# Reshaping a helical minibinder against a DUF3060 protein

The target is a DUF3060 domain-containing protein from the candidate phyla of bacteria, and the sequence used may be just one domain of it.

Target sequence: MNRLTTTLLAFALAGLPTLSAQTGPGEIKITIPKIDVQVPGLTVNEDGTTHSVMDNHQTVTFDCKKEAVSIMGSHNQVTIKGDCTSVSIMGSHNTVTIEKVPTLSFMGSYNTVTVDTLGTASLMGSNNTLTWSKGQEGDPSVSNLGKDNTVTKAAE

Its site spans strands rich in serine and threonine, along with adjoining loops that carry Met54, Met72, Met90, Met107, Met124 and Leu145. The binder has 85 residues and three helices.

Starting binder: SSNSMSIEEMMEMLDEEIDESIEYLKEALKKYPKLKVKLKDFKDLKKDLRKLMKEKKPDAKSILKIAKKMVNLNQKLAKEIAKMD

Every structure here, and whether each change helps or harms binding, is a computed prediction that no measurement has checked. Each mutant is built from the running best and compared with it. All swaps are in the binder, and swaps made together share one outcome.

## The helices and the N-terminal loop

What happens with Tyr32→Lys + Gln75→Tyr? The mutant is predicted to bind far worse, and the starting design remains the running best. Tyr32, in a loop, has no lasting contact, while Gln75 in helix 3 hydrogen-bonds to the target's Ser86. A rigid ring may fit poorly there, but the mutant cannot be placed reliably on the target, so its new contacts are unknown.

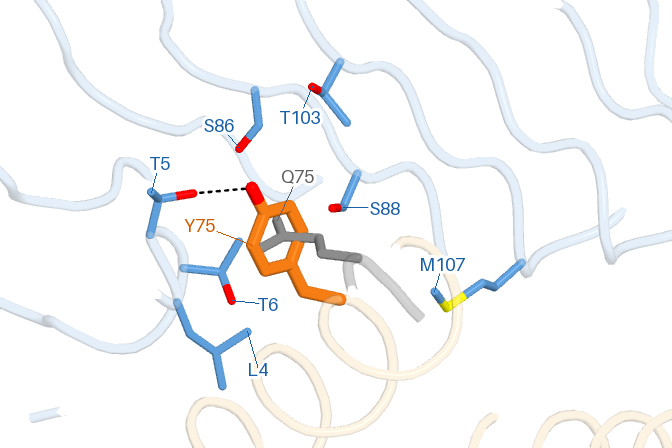
Gln75→Tyr near the target's Ser86, Ser88 and Thr103, with the old side chain gray, the new one orange and target residues blue. Here and below, any dashes link polar atoms that lie close in one sampled model; the text counts only contacts that most of the models share.

How does Ala28→Gln + Ile81→Glu fare? It ranks far lower and is dropped. Ala28 in helix 1 grazes the target's Leu145, and Ile81 in helix 3 grazes its Ser143. Both swaps replace nonpolar groups with polar ones that are costly to bury, which may explain why no dependable binding mode emerges.

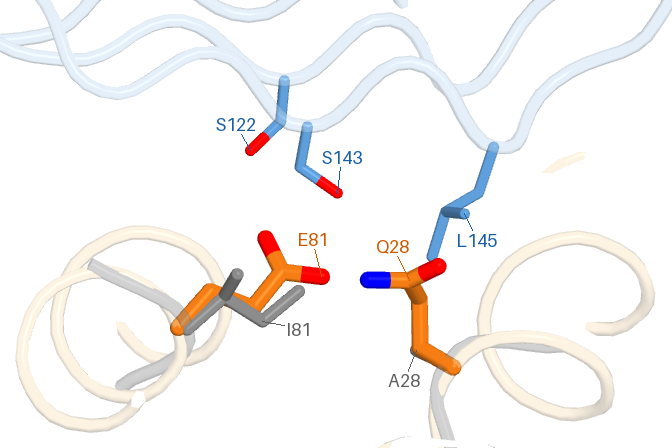
Ala28→Gln and Ile81→Glu, overlaid on the earlier pose, with the target's Ser143 and Leu145.

What about Asn3→Leu + Met13→Phe? The pair is predicted to be strongly deleterious. Asn3, in the N-terminal loop, bonds backbone to backbone with the target's Asn56, which leucine could also do in principle. Met13 in helix 1 rests against the target's Met72 and Met90, where a stiff ring may adapt less easily. The mutant's placement is too uncertain to tell.

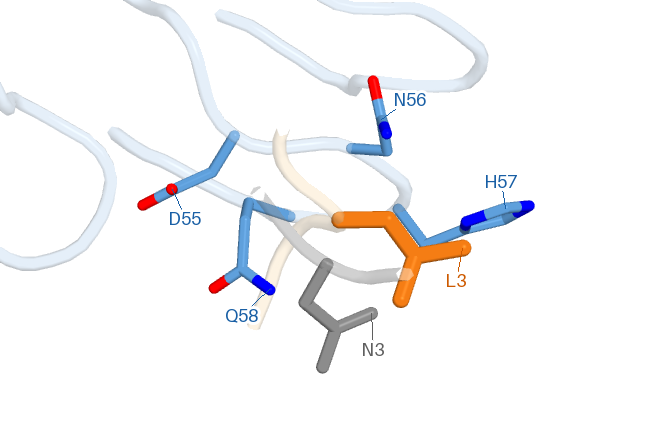
Asn3→Leu, overlaid on the earlier pose, beside the target's Asp55 and Asn56.

Where does Glu17→Phe + Ala78→Val rank? Far below the starting design. Glu17 in helix 1 lies on the target's Met90 and Met107, and Ala78 in helix 3 skims its Thr120 and Ser122. Both swaps add bulk, so crowding is plausible, though the model finds no reliable complex to inspect.

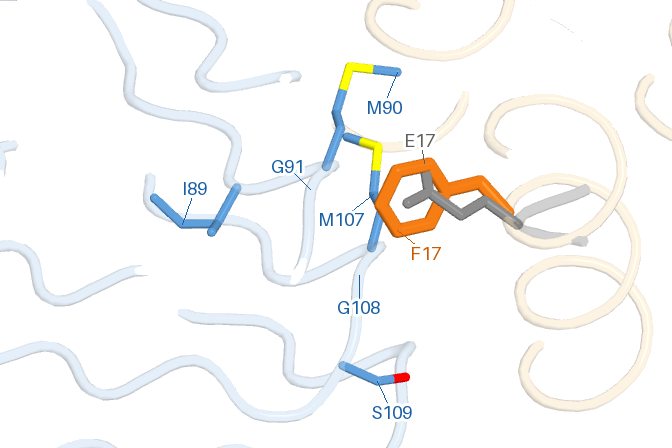
Glu17→Phe, overlaid on the earlier pose, with the target's Met90 and Met107.

What follows from Met13→Leu + Glu20→Leu, both in helix 1? The mutant is predicted to bind much worse, with no well-defined position on the target. Leucine lacks the reach of Met13 toward the target's Met72 and Met90. Glu20 brushes a partly polar patch that includes the target's Ser109 and Ser126, whose hydroxyls leucine cannot partner. Either swap could be responsible.

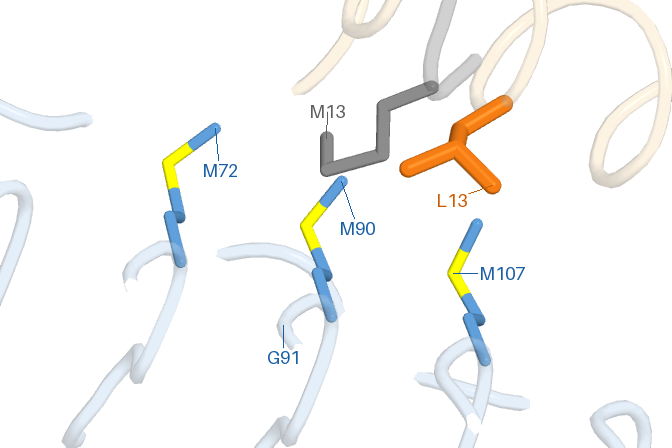
Met13→Leu among the target's Met72, Met90 and Met107.

How does Lys57→Ser + Ala60→Tyr + Val71→Leu compare? It is predicted to be highly damaging, and its docking is uncertain. Lys57 in a loop and Ala60 in helix 3 make no persistent contact. Further along that helix, Val71 nestles against the target's Ser88, Met90 and Met107. Leucine may overfill that space, although the other swaps could disturb the binder's own fold.

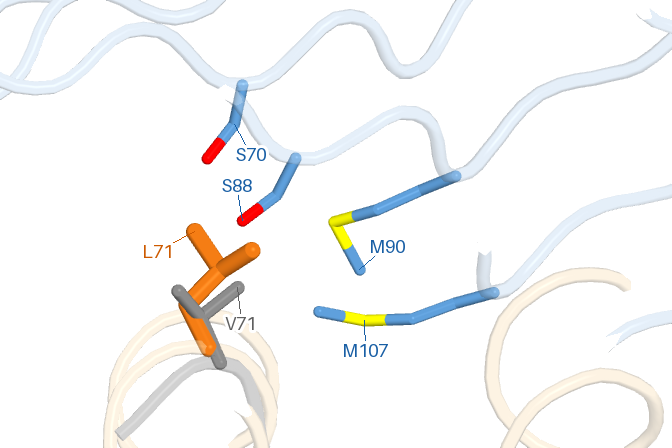
Val71→Leu, overlaid on the earlier pose, with the target's Ser88, Met90 and Met107.

## Around the target's Met124

What does Met13→Leu + Tyr24→Met do? It ranks far lower and yields no trustworthy complex. Tyr24 in helix 1 covers the target's Leu123, Met124 and Leu145 and hydrogen-bonds to its Ser143. Methionine offers neither the broad ring nor the hydroxyl, but the Met13 swap may also contribute.

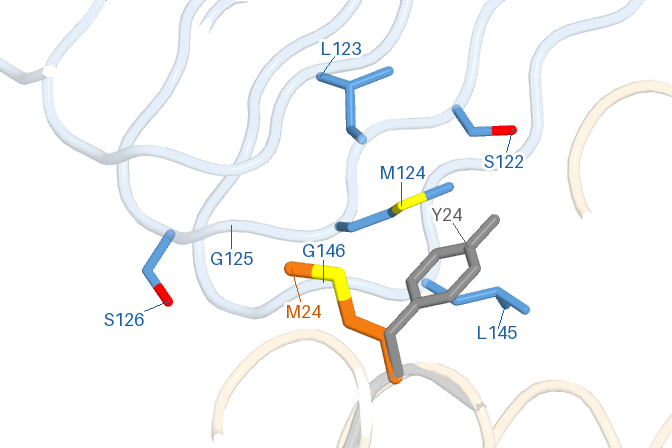
Tyr24→Met, overlaid on the earlier pose, near the target's Leu123, Met124 and Leu145.

And Tyr24→Leu + Lys61→Asp? This pair is also predicted to be strongly deleterious, with its placement unresolved. Leucine again removes the ring. Lys61 in helix 3 just reaches the target's Glu46, so aspartate there could turn attraction into repulsion.

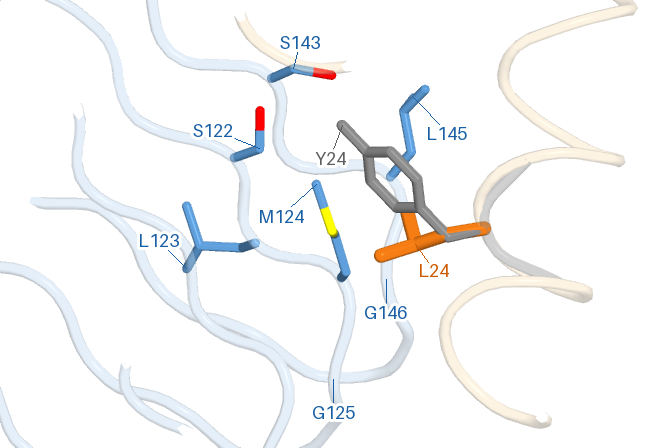
Tyr24→Leu, overlaid on the earlier pose, with the target's Met124, Ser143 and Leu145.

How does Leu14→Ala + Ala78→Gln + Lys79→Ile turn out? It ranks far lower. The original residues touch the target only lightly: Leu14 at Met90, Ala78 at Thr120 and Ser122, and Lys79 at Thr103. These contacts explain little, and the new complex is unreliable, though both mutants that enlarge position 78 fare badly.

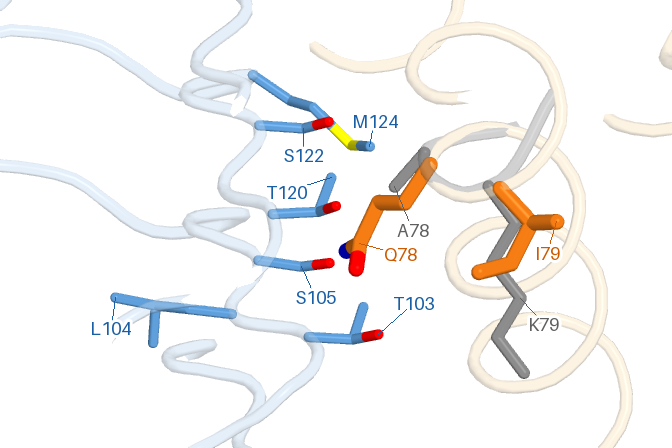
Ala78→Gln and Lys79→Ile, overlaid on the earlier pose, near the target's Thr103, Thr120 and Ser122.

What is the effect of Ser2→Glu + Met10→Tyr + Tyr24→Met? Predicted binding is far worse, without a convincing pose, so the starting design still stands. Ser2 makes a backbone hydrogen bond with the target's Asn56, and Met10 in helix 1 leans on its Met54 and Met72. Every mutant lacking Tyr24 ranks far lower, suggesting that the ring matters, though it is never replaced alone.

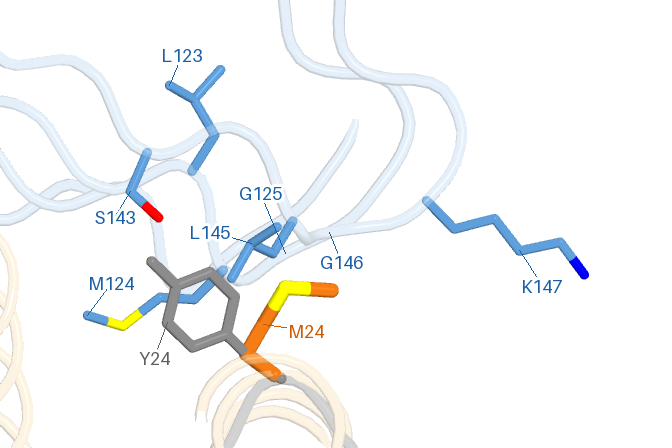
Tyr24→Met, overlaid on the earlier pose, beside the target's Met124, Ser143 and Leu145.

What comes of Glu17→Ile + Glu20→Gln? The pair is predicted to be beneficial and becomes the running best. Ile17 meets the target's Met90 and Met107 as glutamate did, while Gln20 lightly touches its Met107, Met124 and Gly125. The binder shifts, and Tyr24 leaves the target's Leu123. Removing charge beside nonpolar methionines probably lowers the cost of shedding water. The earlier Phe17 and Leu20 mutants also remove charge, so shape or their companion swaps presumably matter too.

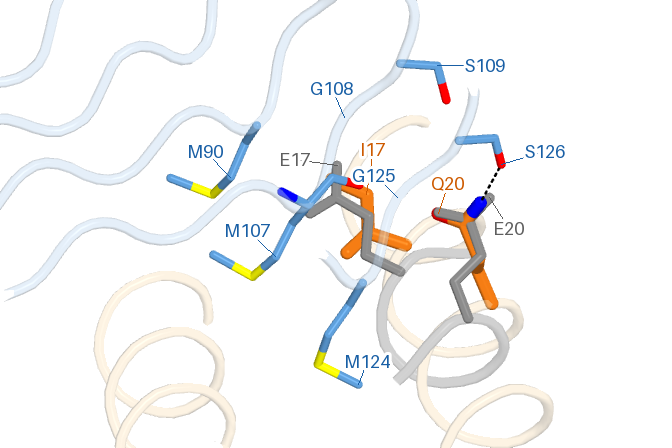
Glu17→Ile and Glu20→Gln with the target's Met90, Met107 and Met124.

## Along the strands and methionine loops

Where does Ser2→Gln + Asp48→Glu + Ala78→Gly land? It ranks higher, and all three swaps are carried forward. Ser2 has no stable contact in the running best, whereas Gln2 grazes the target's Asn56. Position 48 in helix 2 stays out of steady contact. Ala78 only skims the target's Thr120 and Ser122, but the Gly78 backbone hydrogen-bonds to its Ser143.

As the pose adjusts, the binder's Tyr24 reaches the target's Lys147 and its Asn74 gains a backbone hydrogen bond with the target's Ser122. Losing the methyl group may let helix 3 sit closer, consistent with the poor showing of the Val78 and Gln78 mutants.

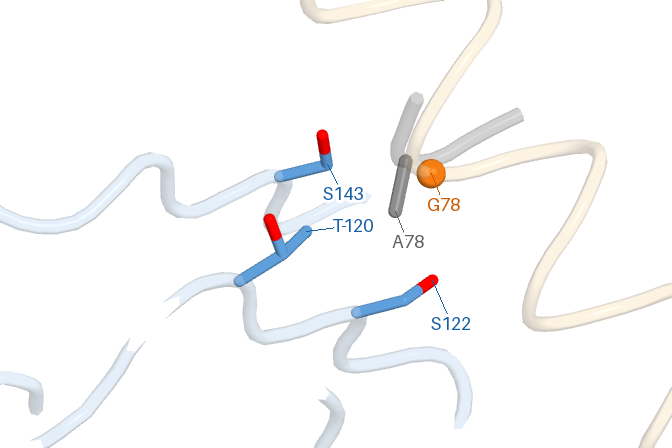
Ala78→Gly near the target's Thr120, Ser122 and Ser143.

How does Met10→Ala + Leu77→Gln perform? It is predicted to be highly damaging and is discarded. Met10 spans the target's Met54 and Met72, while alanine scarcely reaches Met54. In helix 3, Leu77 lies against the target's Met124 and Leu145, and glutamine trades Leu145 for Met107. In the shifted pose the binder's Val71 gains the target's Met90, but Tyr24 loses Leu145, Gly146 and Lys147. Weaker nonpolar packing at both ends of the site is a likely cause.

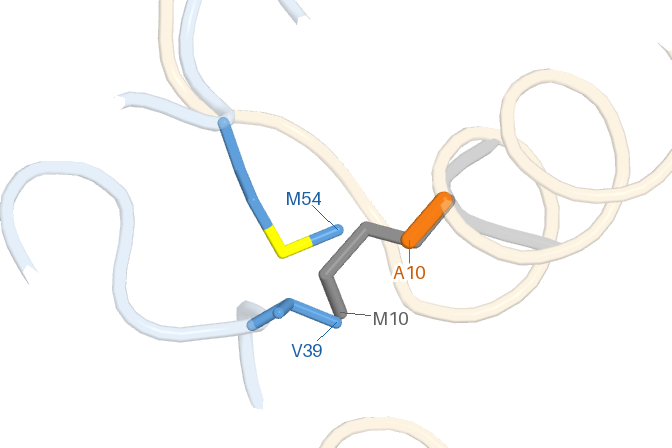
Met10→Ala with the target's Val39 and Met54, the old binder overlaid on the new pose.

What does Met13→Ile + Gln20→Arg + Ala60→Gly bring? It is predicted to bind worse and is not kept. Arg20 turns a light touch into a hydrogen bond with the backbone of the target's Met107, and the binder's Met5 gains packing against Met54 as the pose moves. Shorter Ile13, however, only brushes the target's Met72 and Met90. Gly60, like the alanine, makes no lasting contact and may loosen helix 3. The losses apparently outweigh the gains.

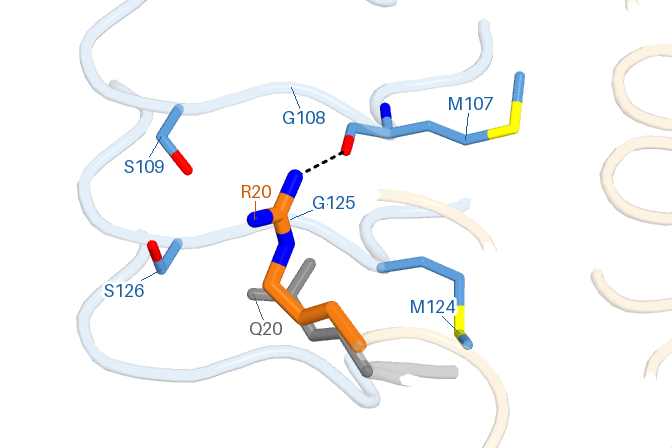
Gln20→Arg beside the target's Met107, Ser109 and Met124.

What about Leu64→Phe + Gln75→Leu, both in helix 3? The pair is predicted to be advantageous and becomes the running best. Phe64 keeps leucine's contacts with the target's Met54 and Met72 and extends to Thr43. Gln75 by now rests on the target's Thr103, and Leu75 adds Ser105. Elsewhere, the binder's Met5, Ser21 and Val71 settle against the target's Met54, Met124 and Met90, respectively. Broader nonpolar coverage probably helps, and leucine may suit position 75 better than the bulkier tyrosine tried earlier.

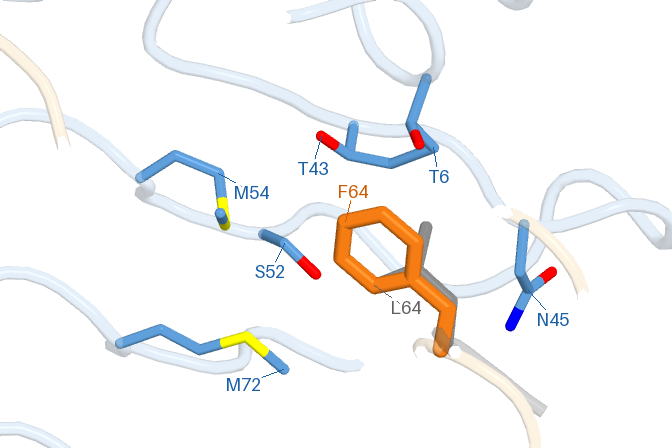
Leu64→Phe with the target's Thr43, Met54 and Met72.

How does Ala28→Gln + Lys65→Phe + Val71→Ile rank? Far lower, so the running best is unchanged. Ala28 now sits against the target's Leu145, whereas Gln28 hydrogen-bonds to that residue's backbone. Lys65 in helix 3 forms a salt bridge with the target's Glu46, which Phe65 gives up for contact with Val39. Position 71 moves from the target's Ser88 and Met90 to Ser70 and Met72. The binder adopts a different pose, so these contacts may be consequences as much as causes.

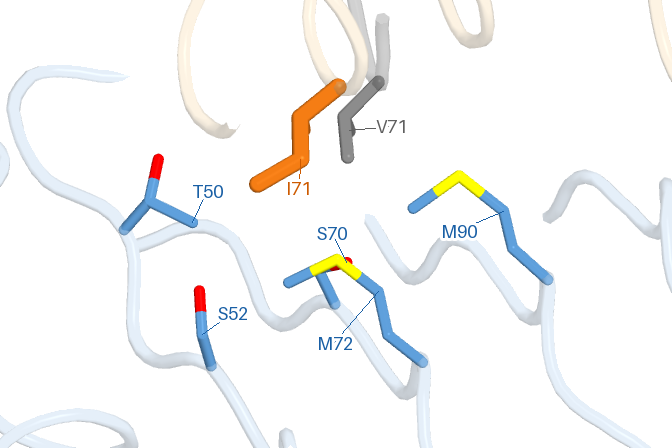
Val71→Ile near the target's Ser70, Met72 and Met90, the old binder overlaid on the new pose.

## What this target wants

The best design carries Ser2→Gln + Glu17→Ile + Glu20→Gln + Asp48→Glu + Leu64→Phe + Gln75→Leu + Ala78→Gly. It ranks far higher than the start, and its interface is modelled with confidence.

Final binder: SQNSMSIEEMMEMLDEIIDQSIEYLKEALKKYPKLKVKLKDFKDLKKELRKLMKEKKPDAKSIFKIAKKMVNLNLKLGKEIAKMD

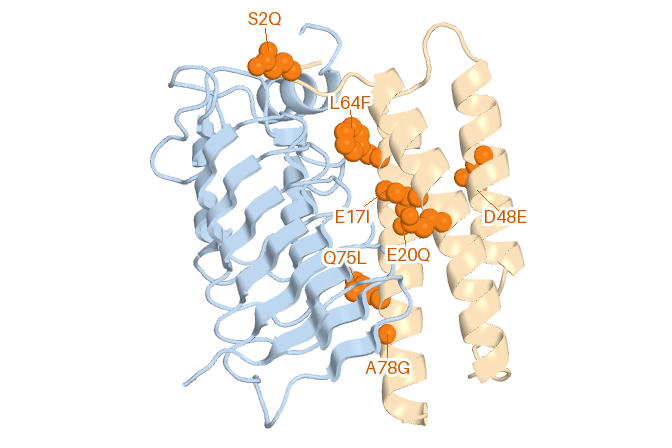
The final complex, with the target pale blue, the binder pale orange and side chains that differ from the start as orange spheres.

The predictions favor nonpolar cover for the target's methionines: flexible Met5, Met10 and Met13, aliphatic Ile17 and Met70, compact Val71 and aromatic Phe64. Around the target's Leu145 they favor the Tyr24 ring, small Ala28, and aliphatic Leu77 and Ile81. Over the strands they favor Leu75 and minimal bulk at position 78.

Polar groups complete the modelled interface. The binder's N-terminal loop hydrogen-bonds to the target's Met54, Asp55 and Asn56, its Asn74 bonds to the target's Ser105, Phe106 and Ser122, and its Lys65 pairs with the target's Glu46. Neutral, polar Gln20 borders the target's Met107 and Met124.

With the caution that no swap is tested alone, the predictions argue against replacing Met10, Met13 or Tyr24, enlarging positions 28, 71 or 78, placing charge beside the target's methionines, or giving up nonpolar packing to gain a hydrogen bond.